The target was a phage-related protein from Pseudomonadota, or possibly one domain of it. Its binding site was mostly helical, bordered by a strand and the N-terminal loop, and mixed hydrophobic patches with charged side chains.

Target sequence: MKRIEFRGTALVDLRDFPQSIKRDAGFQLDKVQNGLPPDDFKPMKTIGAGVVELRVRDESGAFRVVYVAKFESAIYLLHCFQKKTPKGRQA

Starting nanobody sequence: DVQLVESGGGLVQAGGSLRLSCAASGFTFEYYNMYWGRQAPGKGREWVSGIDFISGDTAYASSVKGRFTISRDNAKNTLYLQMNNLKPEDTALYYCARGLGLRFSGDYDYWGQGTQVTVSS

Predicted complex (target, then binder):
């Protein structure tokens, strides 16, 4: 199981998310620590090899946690943010 | 070296209060979920309480809920357990533990030697 490391403002930004989002992100990142993919993610090859965008949402909106897990030493959380687009079923 | 050093235990009468401290060193304390556990003589270890480092959520075993309060001070690298309305069945060696995973109530990888709490009737 890999440790979690934080870069830049990632931890501060994550702590500012709604409680339900923080709980879900923690659950999904625990899966990644155990070598499993999260339930909803997107590879971010344009940012770098092995960079992944974890996707979580609740009634307040859609949130993203960008991480890299290819290193043996740790999983690195690089950036956390809320998407400006309203959550839900946009076409 | 990861070190977890508990203090604040002692002998107390039933209904009394104690505040336990756990001083952490050798790691980035604020990156970890932290827990309290306890072990009564001749028994297995029991999970008591935890605090999530991301959300700040707390959780308690049903046997202590409403009586115990976990808290942390990341600036001091210290975990606390406020124990109120103590009962003889709370008698145990109390230890703090560092969470291994991000899931709240996950596995531990390190724990301290513990501090003894003895509650007389």
């Amino acid at each position: 199981m890999k440790r979690i490391e934080f870069r830049g403002t990632a931890l501060v930004d994550l702590r500012d998310f709604p409680q339900s989002i923080k709980r879900d992100a923690g659950f999904q990142l625990d899966k990644v620590q155990n070598g499993l993919p999260p339930d909803d993610f997107k590879p971010m090859k344009t940012i770098g090899a092995g960079v992944v965008e974890l996707r979580v949402r609740d009634e307040s909106g859609a949130f993203r946690v960008v991480y890299v897990a290819k290193f043996e030493s740790a999983i690195y959380l690089l950036h956390c943010f809320q998407k400006k687009t309203p959550k839900g079923r946009q076409a | 070296d990861v070190q977890l050093v508990e203090s604040g235990g002692g002998l107390v009468q039933a209904g009394g209060s104690l505040r336990l401290s756990c001083a952490a060193s050798g790691f980035t304390f604020e990156y970890y979920n932290m827990y309290w556990g306890r072990q009564a003589p001749g028994k297995g270890r029991e999970w008591v309480s935890g605090i999530d480092f991301i959300s700040g959520d707390t959780a308690y075993a049903s046997s202590v809920k409403g009586r115990f309060t976990i808290s942390r001070d990341n600036a001091k690298n210290t975990l606390y357990l406020q124990m109120n309305n103590l009962k003889p069945e709370d008698t145990a060696l109390y230890y703090c533990a560092r969470g291994l995973g991000l899931r709240f109530s996950g596995d531990y990888d390190y724990w301290g030697q513990g501090t003894q709490v003895t509650v007389s009737s």

All structures and outcomes came from computational prediction of the interface, and none was measured. Residues were numbered sequentially along each chain, without an antibody scheme, and every replacement was made in the binder.

The first design made I54->T in CDR2, where isoleucine rested against target L14 and K22. The model suggested far lower affinity than for the starting nanobody, which remained the running best. No reliable pose emerged, perhaps because the smaller, more polar threonine covered that patch poorly.

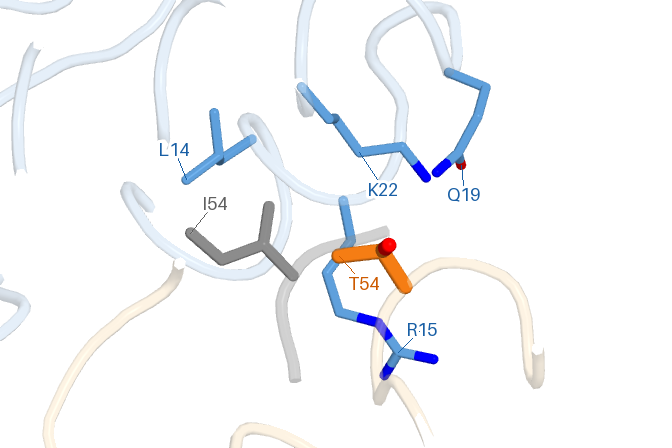
I54->T near target L14 and K22, with the old side chain gray, the new one orange and target residues blue. In every panel, a dashed line is a polar contact in that particular model; the text goes by what most predictions agree on, which may be fewer bonds.

D107->N altered a CDR3 aspartate with no stable target contact. With this replacement, predicted affinity rose sharply, and the design became the running best. N107 made no stable contact either, but binder L100 gained packing with target R3 and a backbone hydrogen bond to Q33. Removing the charge may have let the loop settle closer.

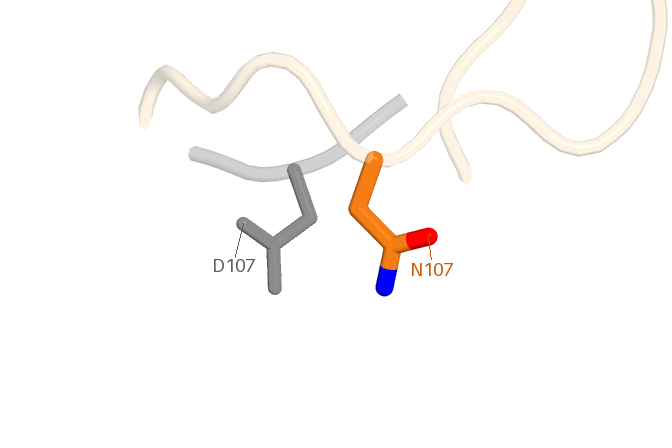
D107->N, with no target residue near enough to draw.

E30->D shortened a CDR1 glutamate that touched target L11 and held R15 through a salt bridge and backbone hydrogen bond. Introducing it gave tighter modelled binding, and it was kept. Aspartate lost L11 but retained both R15 interactions, while binder Y32 reached target R3, possibly because the shorter side chain drew CDR1 inward.

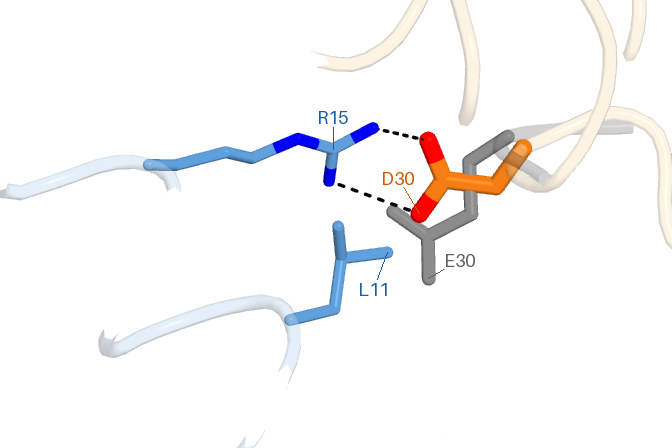
E30->D beside target L11 and R15.

F53->Y was paired with G101->R. The CDR2 phenylalanine contacted target F6, L11 and R15, while the CDR3 glycine grazed M1, D30 and Q33. The pair seemed to hurt predicted binding badly. R101 formed a salt bridge with target D30, but Y53 lost L11 and binder Y31, Y32 and L100 also lost contacts, suggesting that added bulk disturbed the fit.

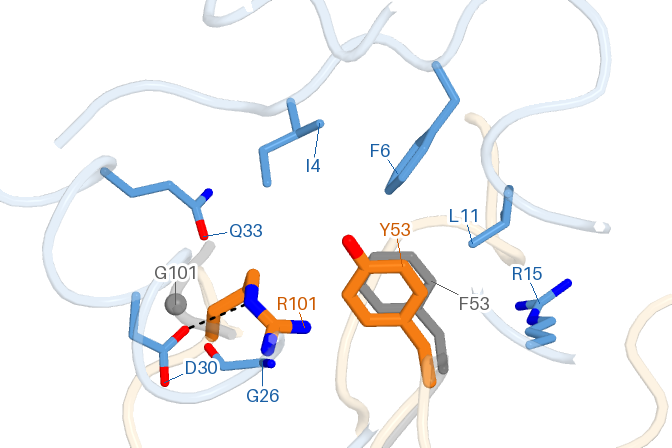
F53->Y and G101->R among target F6, L11, G26 and D30.

R103->D reversed the charge of a CDR3 residue lying against target F27 and D30. For this variant, computed affinity declined steeply. The binder could not be placed reliably, plausibly because aspartate repelled target D30.

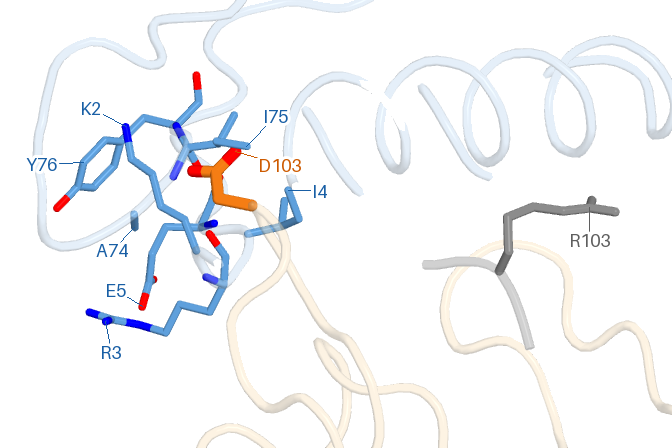
R103->D overlaid on the earlier pose, with target residues including R3, I4 and Y76.

I54->D and N107->G replaced the isoleucine on target L14 and K22 and an asparagine that now touched target M1. The model put affinity far below the running best and gave no dependable pose. A buried charge or a looser CDR3 could have been responsible.

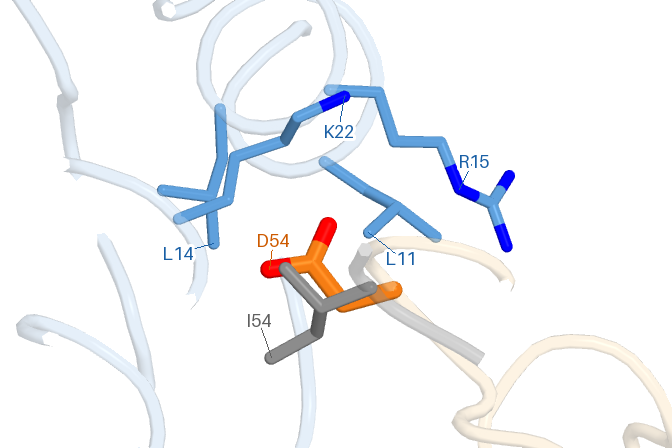
I54->D overlaid on the earlier pose, near target L14 and K22.

R103->E put glutamate in place of the arginine on target F27 and D30. When the binder carried it, expected affinity fell sharply. The pose was again uncertain, consistent with either acid being unwelcome beside target D30.

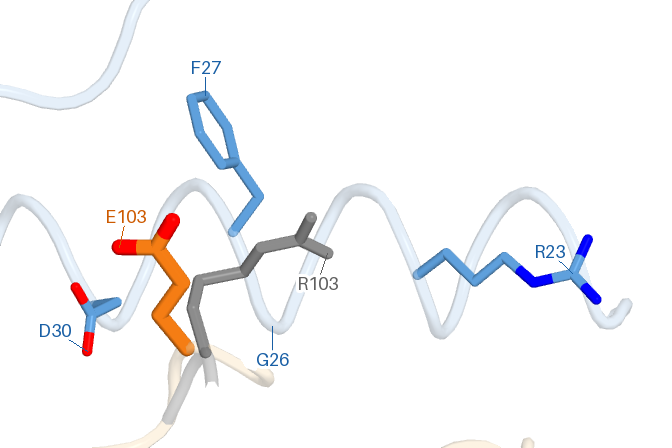
R103->E near target R23, F27 and D30.

L102->F and R103->H changed adjacent CDR3 residues, the leucine touching target I4, L29, D30 and Q33 and the arginine F27 and D30. Together they gave much looser modelled binding. That packing survived and F102 added target G26, but binder Y31 and Y32 lost target E5 and R3, respectively. The rings may have shifted the binder at CDR1's expense.

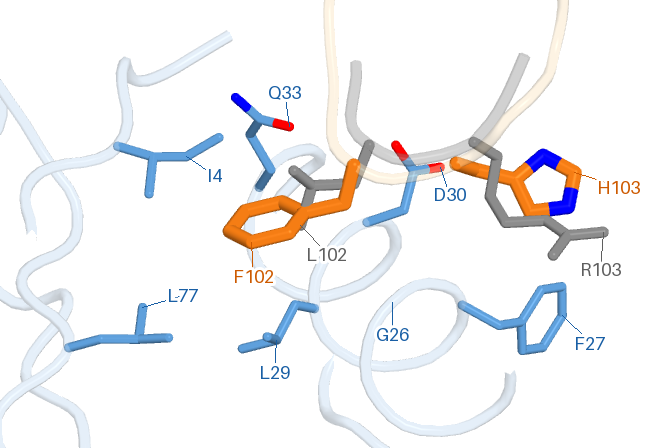
L102->F and R103->H among target I4, F27, L29 and D30.

S105->E replaced a CDR3 serine that only brushed target D30. The change appeared very harmful to predicted binding. Glutamate found no stable partner, and binder F53 lost target L11, although binder R103 gained a salt bridge with target D30. These contacts did not readily explain so large an effect.

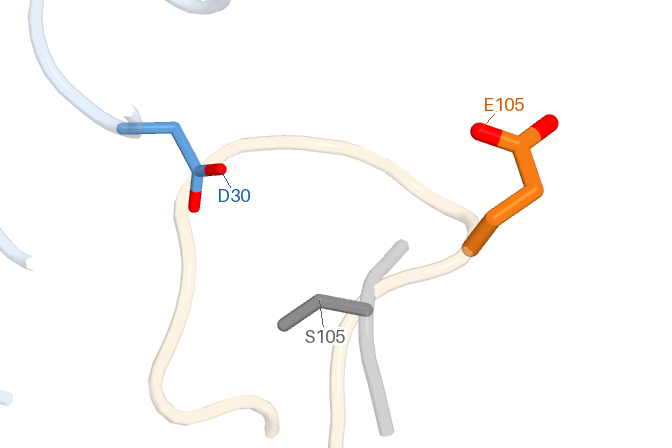
S105->E beside target D30.

D30->E and L100->F replaced the binder aspartate paired with target R15 and the CDR3 leucine contacting target M1, R3 and Q33. For this design, predicted affinity declined greatly. Glutamate regained target L11, but phenylalanine kept only M1. Both may have contributed, since glutamate had already compared unfavorably with aspartate.

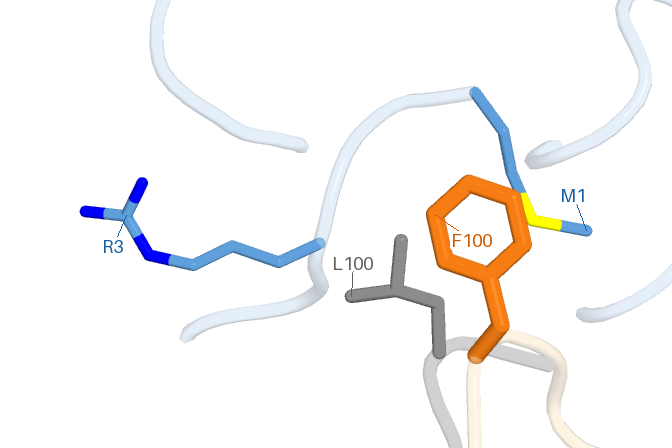
L100->F beside target M1 and R3.

Y32->Q in CDR1 accompanied I54->Y, replacing residues that lay against target R3 and against L14 and K22, respectively. The model suggested much lower affinity and found no convincing pose. Tyrosine may have been too bulky at position 54, though neither replacement was tested alone.

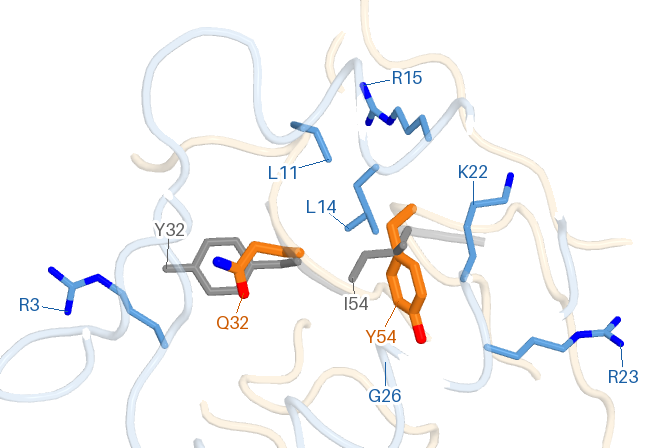
Y32->Q and I54->Y with target R3, L14 and K22.

D52->N and F53->L changed a CDR2 aspartate without stable contacts and the phenylalanine on target F6, L11 and R15. With both, predicted affinity rose, making this the running best. N52 remained unengaged and L53 lost L11, but binder Y31 and R103 gained backbone hydrogen bonds with target F6 and D30, respectively. The pair may have eased the seating of neighboring loops.

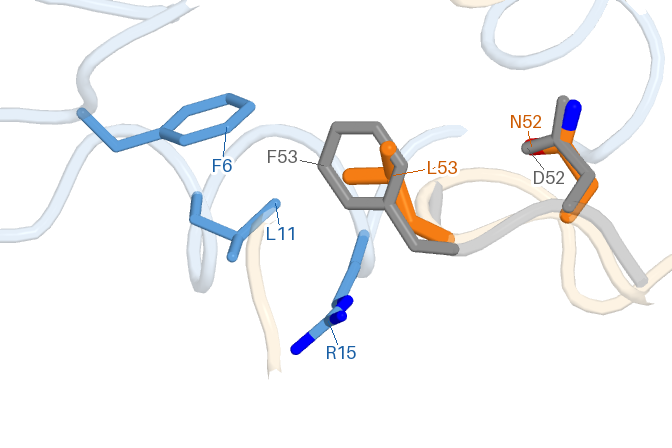
D52->N and F53->L near target F6, L11 and R15.

G101->N and L102->H replaced the glycine skimming target M1, D30 and Q33 and the leucine nestled against I4, G26 and L29. Introducing them gave far looser computed binding. N101 touched target M1 and hydrogen-bonded to D30, but H102 kept only G26, losing its backbone bonds too. The new polar contact probably could not offset these losses.

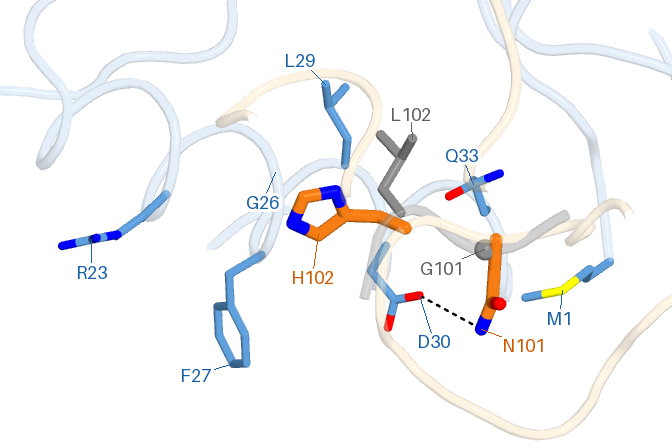
G101->N and L102->H among target M1, G26, L29 and D30.

D30->N and I54->M altered the binder's salt-bridge partner for target R15 and its contact with target L14 and K22. The combination seemed to hurt predicted affinity severely. The binder adopted a different pose, with N30 unengaged and M54 on target R23, suggesting that one or both original residues had fixed its orientation.

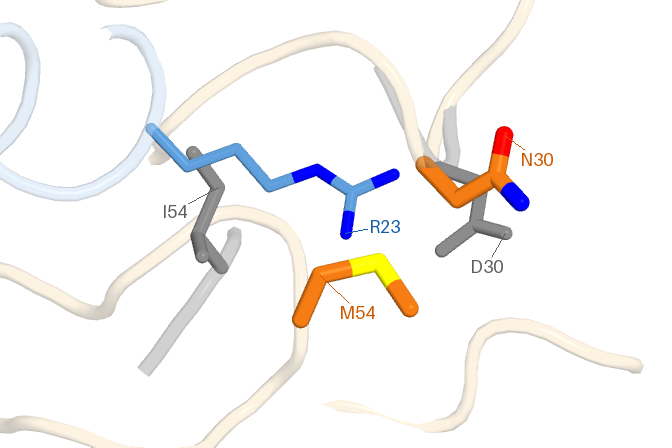
D30->N and I54->M with target R23, the old binder overlaid on the new pose.

Y32->E replaced a tyrosine that by then only grazed target R3. For this variant, modelled affinity declined sharply. The pose changed and glutamate made no stable contact. The ring may have supported the binder's own loops, since its light target contact hardly accounted for the loss.

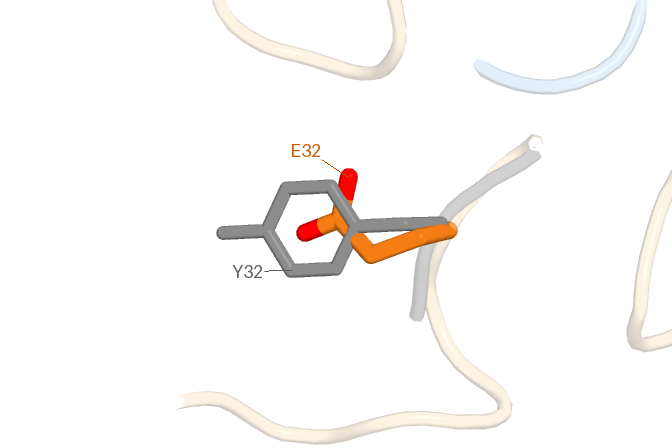
Y32->E with the old binder overlaid on the new pose and no target residue in range.

D57->T removed a CDR2 aspartate that hydrogen-bonded to target Q19 and formed a salt bridge with R23. The model indicated far lower affinity, with no trustworthy pose. Threonine presumably lacked the charge and geometry to serve both partners.

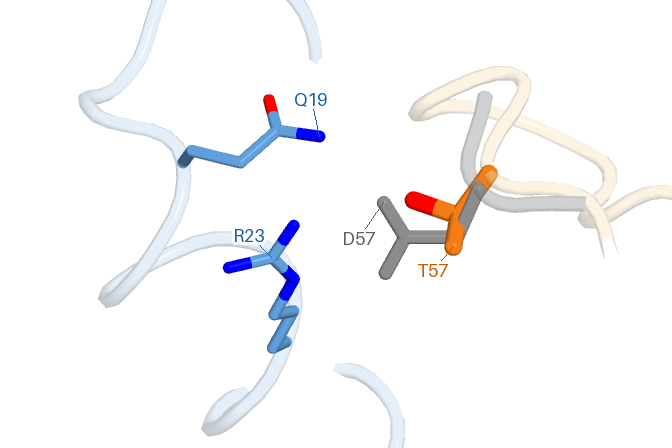
D57->T overlaid on the earlier pose, beside target Q19 and R23.

L53->N replaced the leucine that touched target F6 and made a backbone hydrogen bond with R15. With asparagine there, expected affinity fell steeply. No reliable pose formed, and the residues' similar size pointed to lost hydrophobicity as the likely cause.

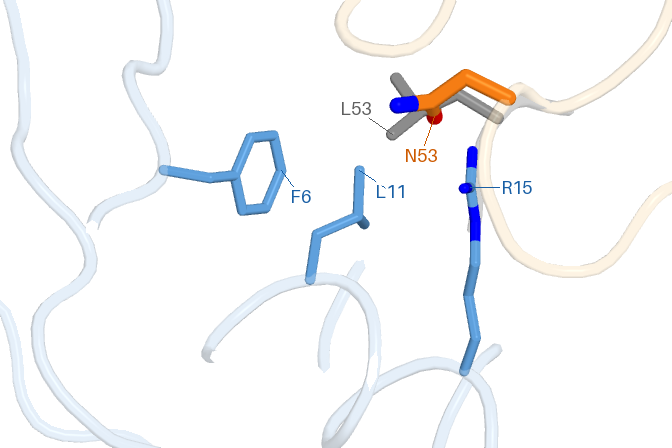
L53->N overlaid on the earlier pose, near target F6, L11 and R15.

L102->K exchanged the leucine on target I4, G26 and L29 for lysine. Introducing it gave much looser predicted binding and an uncertain pose. This nonpolar patch probably offered no compensation for burying a charge.

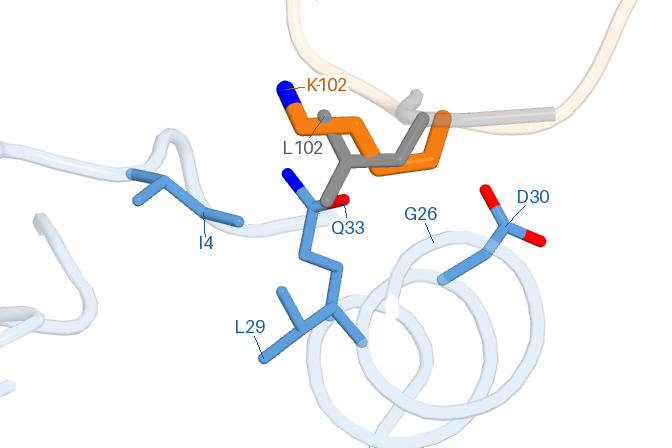
L102->K among target I4, G26 and L29.

Y31->F and R103->M replaced a CDR1 tyrosine that touched target F6 and L11 and hydrogen-bonded to the F6 backbone, and the arginine on target F27 and D30. The pair seemed to help predicted binding and was kept. F31 lost the hydrogen bond but added packing with target E5, while M103 preserved arginine's contacts. Nonpolar packing apparently sufficed at both positions, although neither replacement could be credited alone.

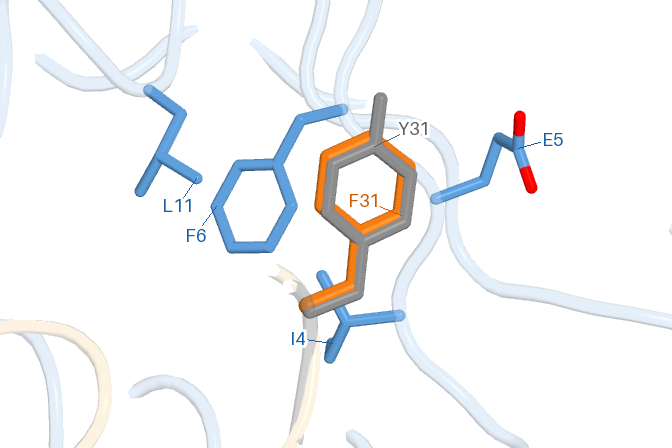
Y31->F beside target E5, F6 and L11.

This design was the best overall, with predicted binding far stronger than at the start. It carried E30->D, Y31->F, D52->N, F53->L, R103->M and D107->N.

Final nanobody sequence: DVQLVESGGGLVQAGGSLRLSCAASGFTFDFYNMYWGRQAPGKGREWVSGINLISGDTAYASSVKGRFTISRDNAKNTLYLQMNNLKPEDTALYYCARGLGLMFSGNYDYWGQGTQVTVSS

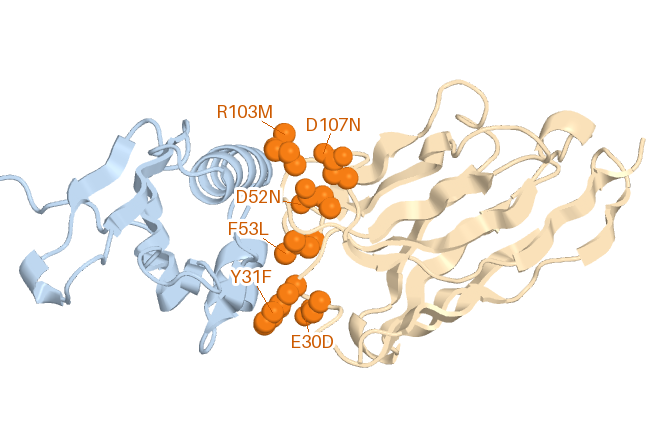
The final complex, with the target pale blue, the binder pale orange and side chains differing from the start as orange spheres.

The predictions favored closely fitted hydrophobic side chains from all three binder loops: F31 on target F6 and L11, L53 on F6, I54 on L14 and K22, L100 on M1 and R3, L102 on I4, G26 and L29, and M103 on F27. Two binder aspartates complemented the target's arginines, D30 pairing with R15 and D57 with R23. Backbone hydrogen bonds to target R15, Q19, D30 and Q33 completed the interface. At its margin, asparagine was favored over aspartate at binder position 107.

The predictions disfavored acids at binder positions 32, 103 and 105, polar or charged side chains at 53, 54 and 102, and loss of the aspartate at 57. Designs with larger residues at 54, 100, 101 or 102 also fared poorly, though most carried a second replacement. A new local contact was generally not worth loosening the fit elsewhere.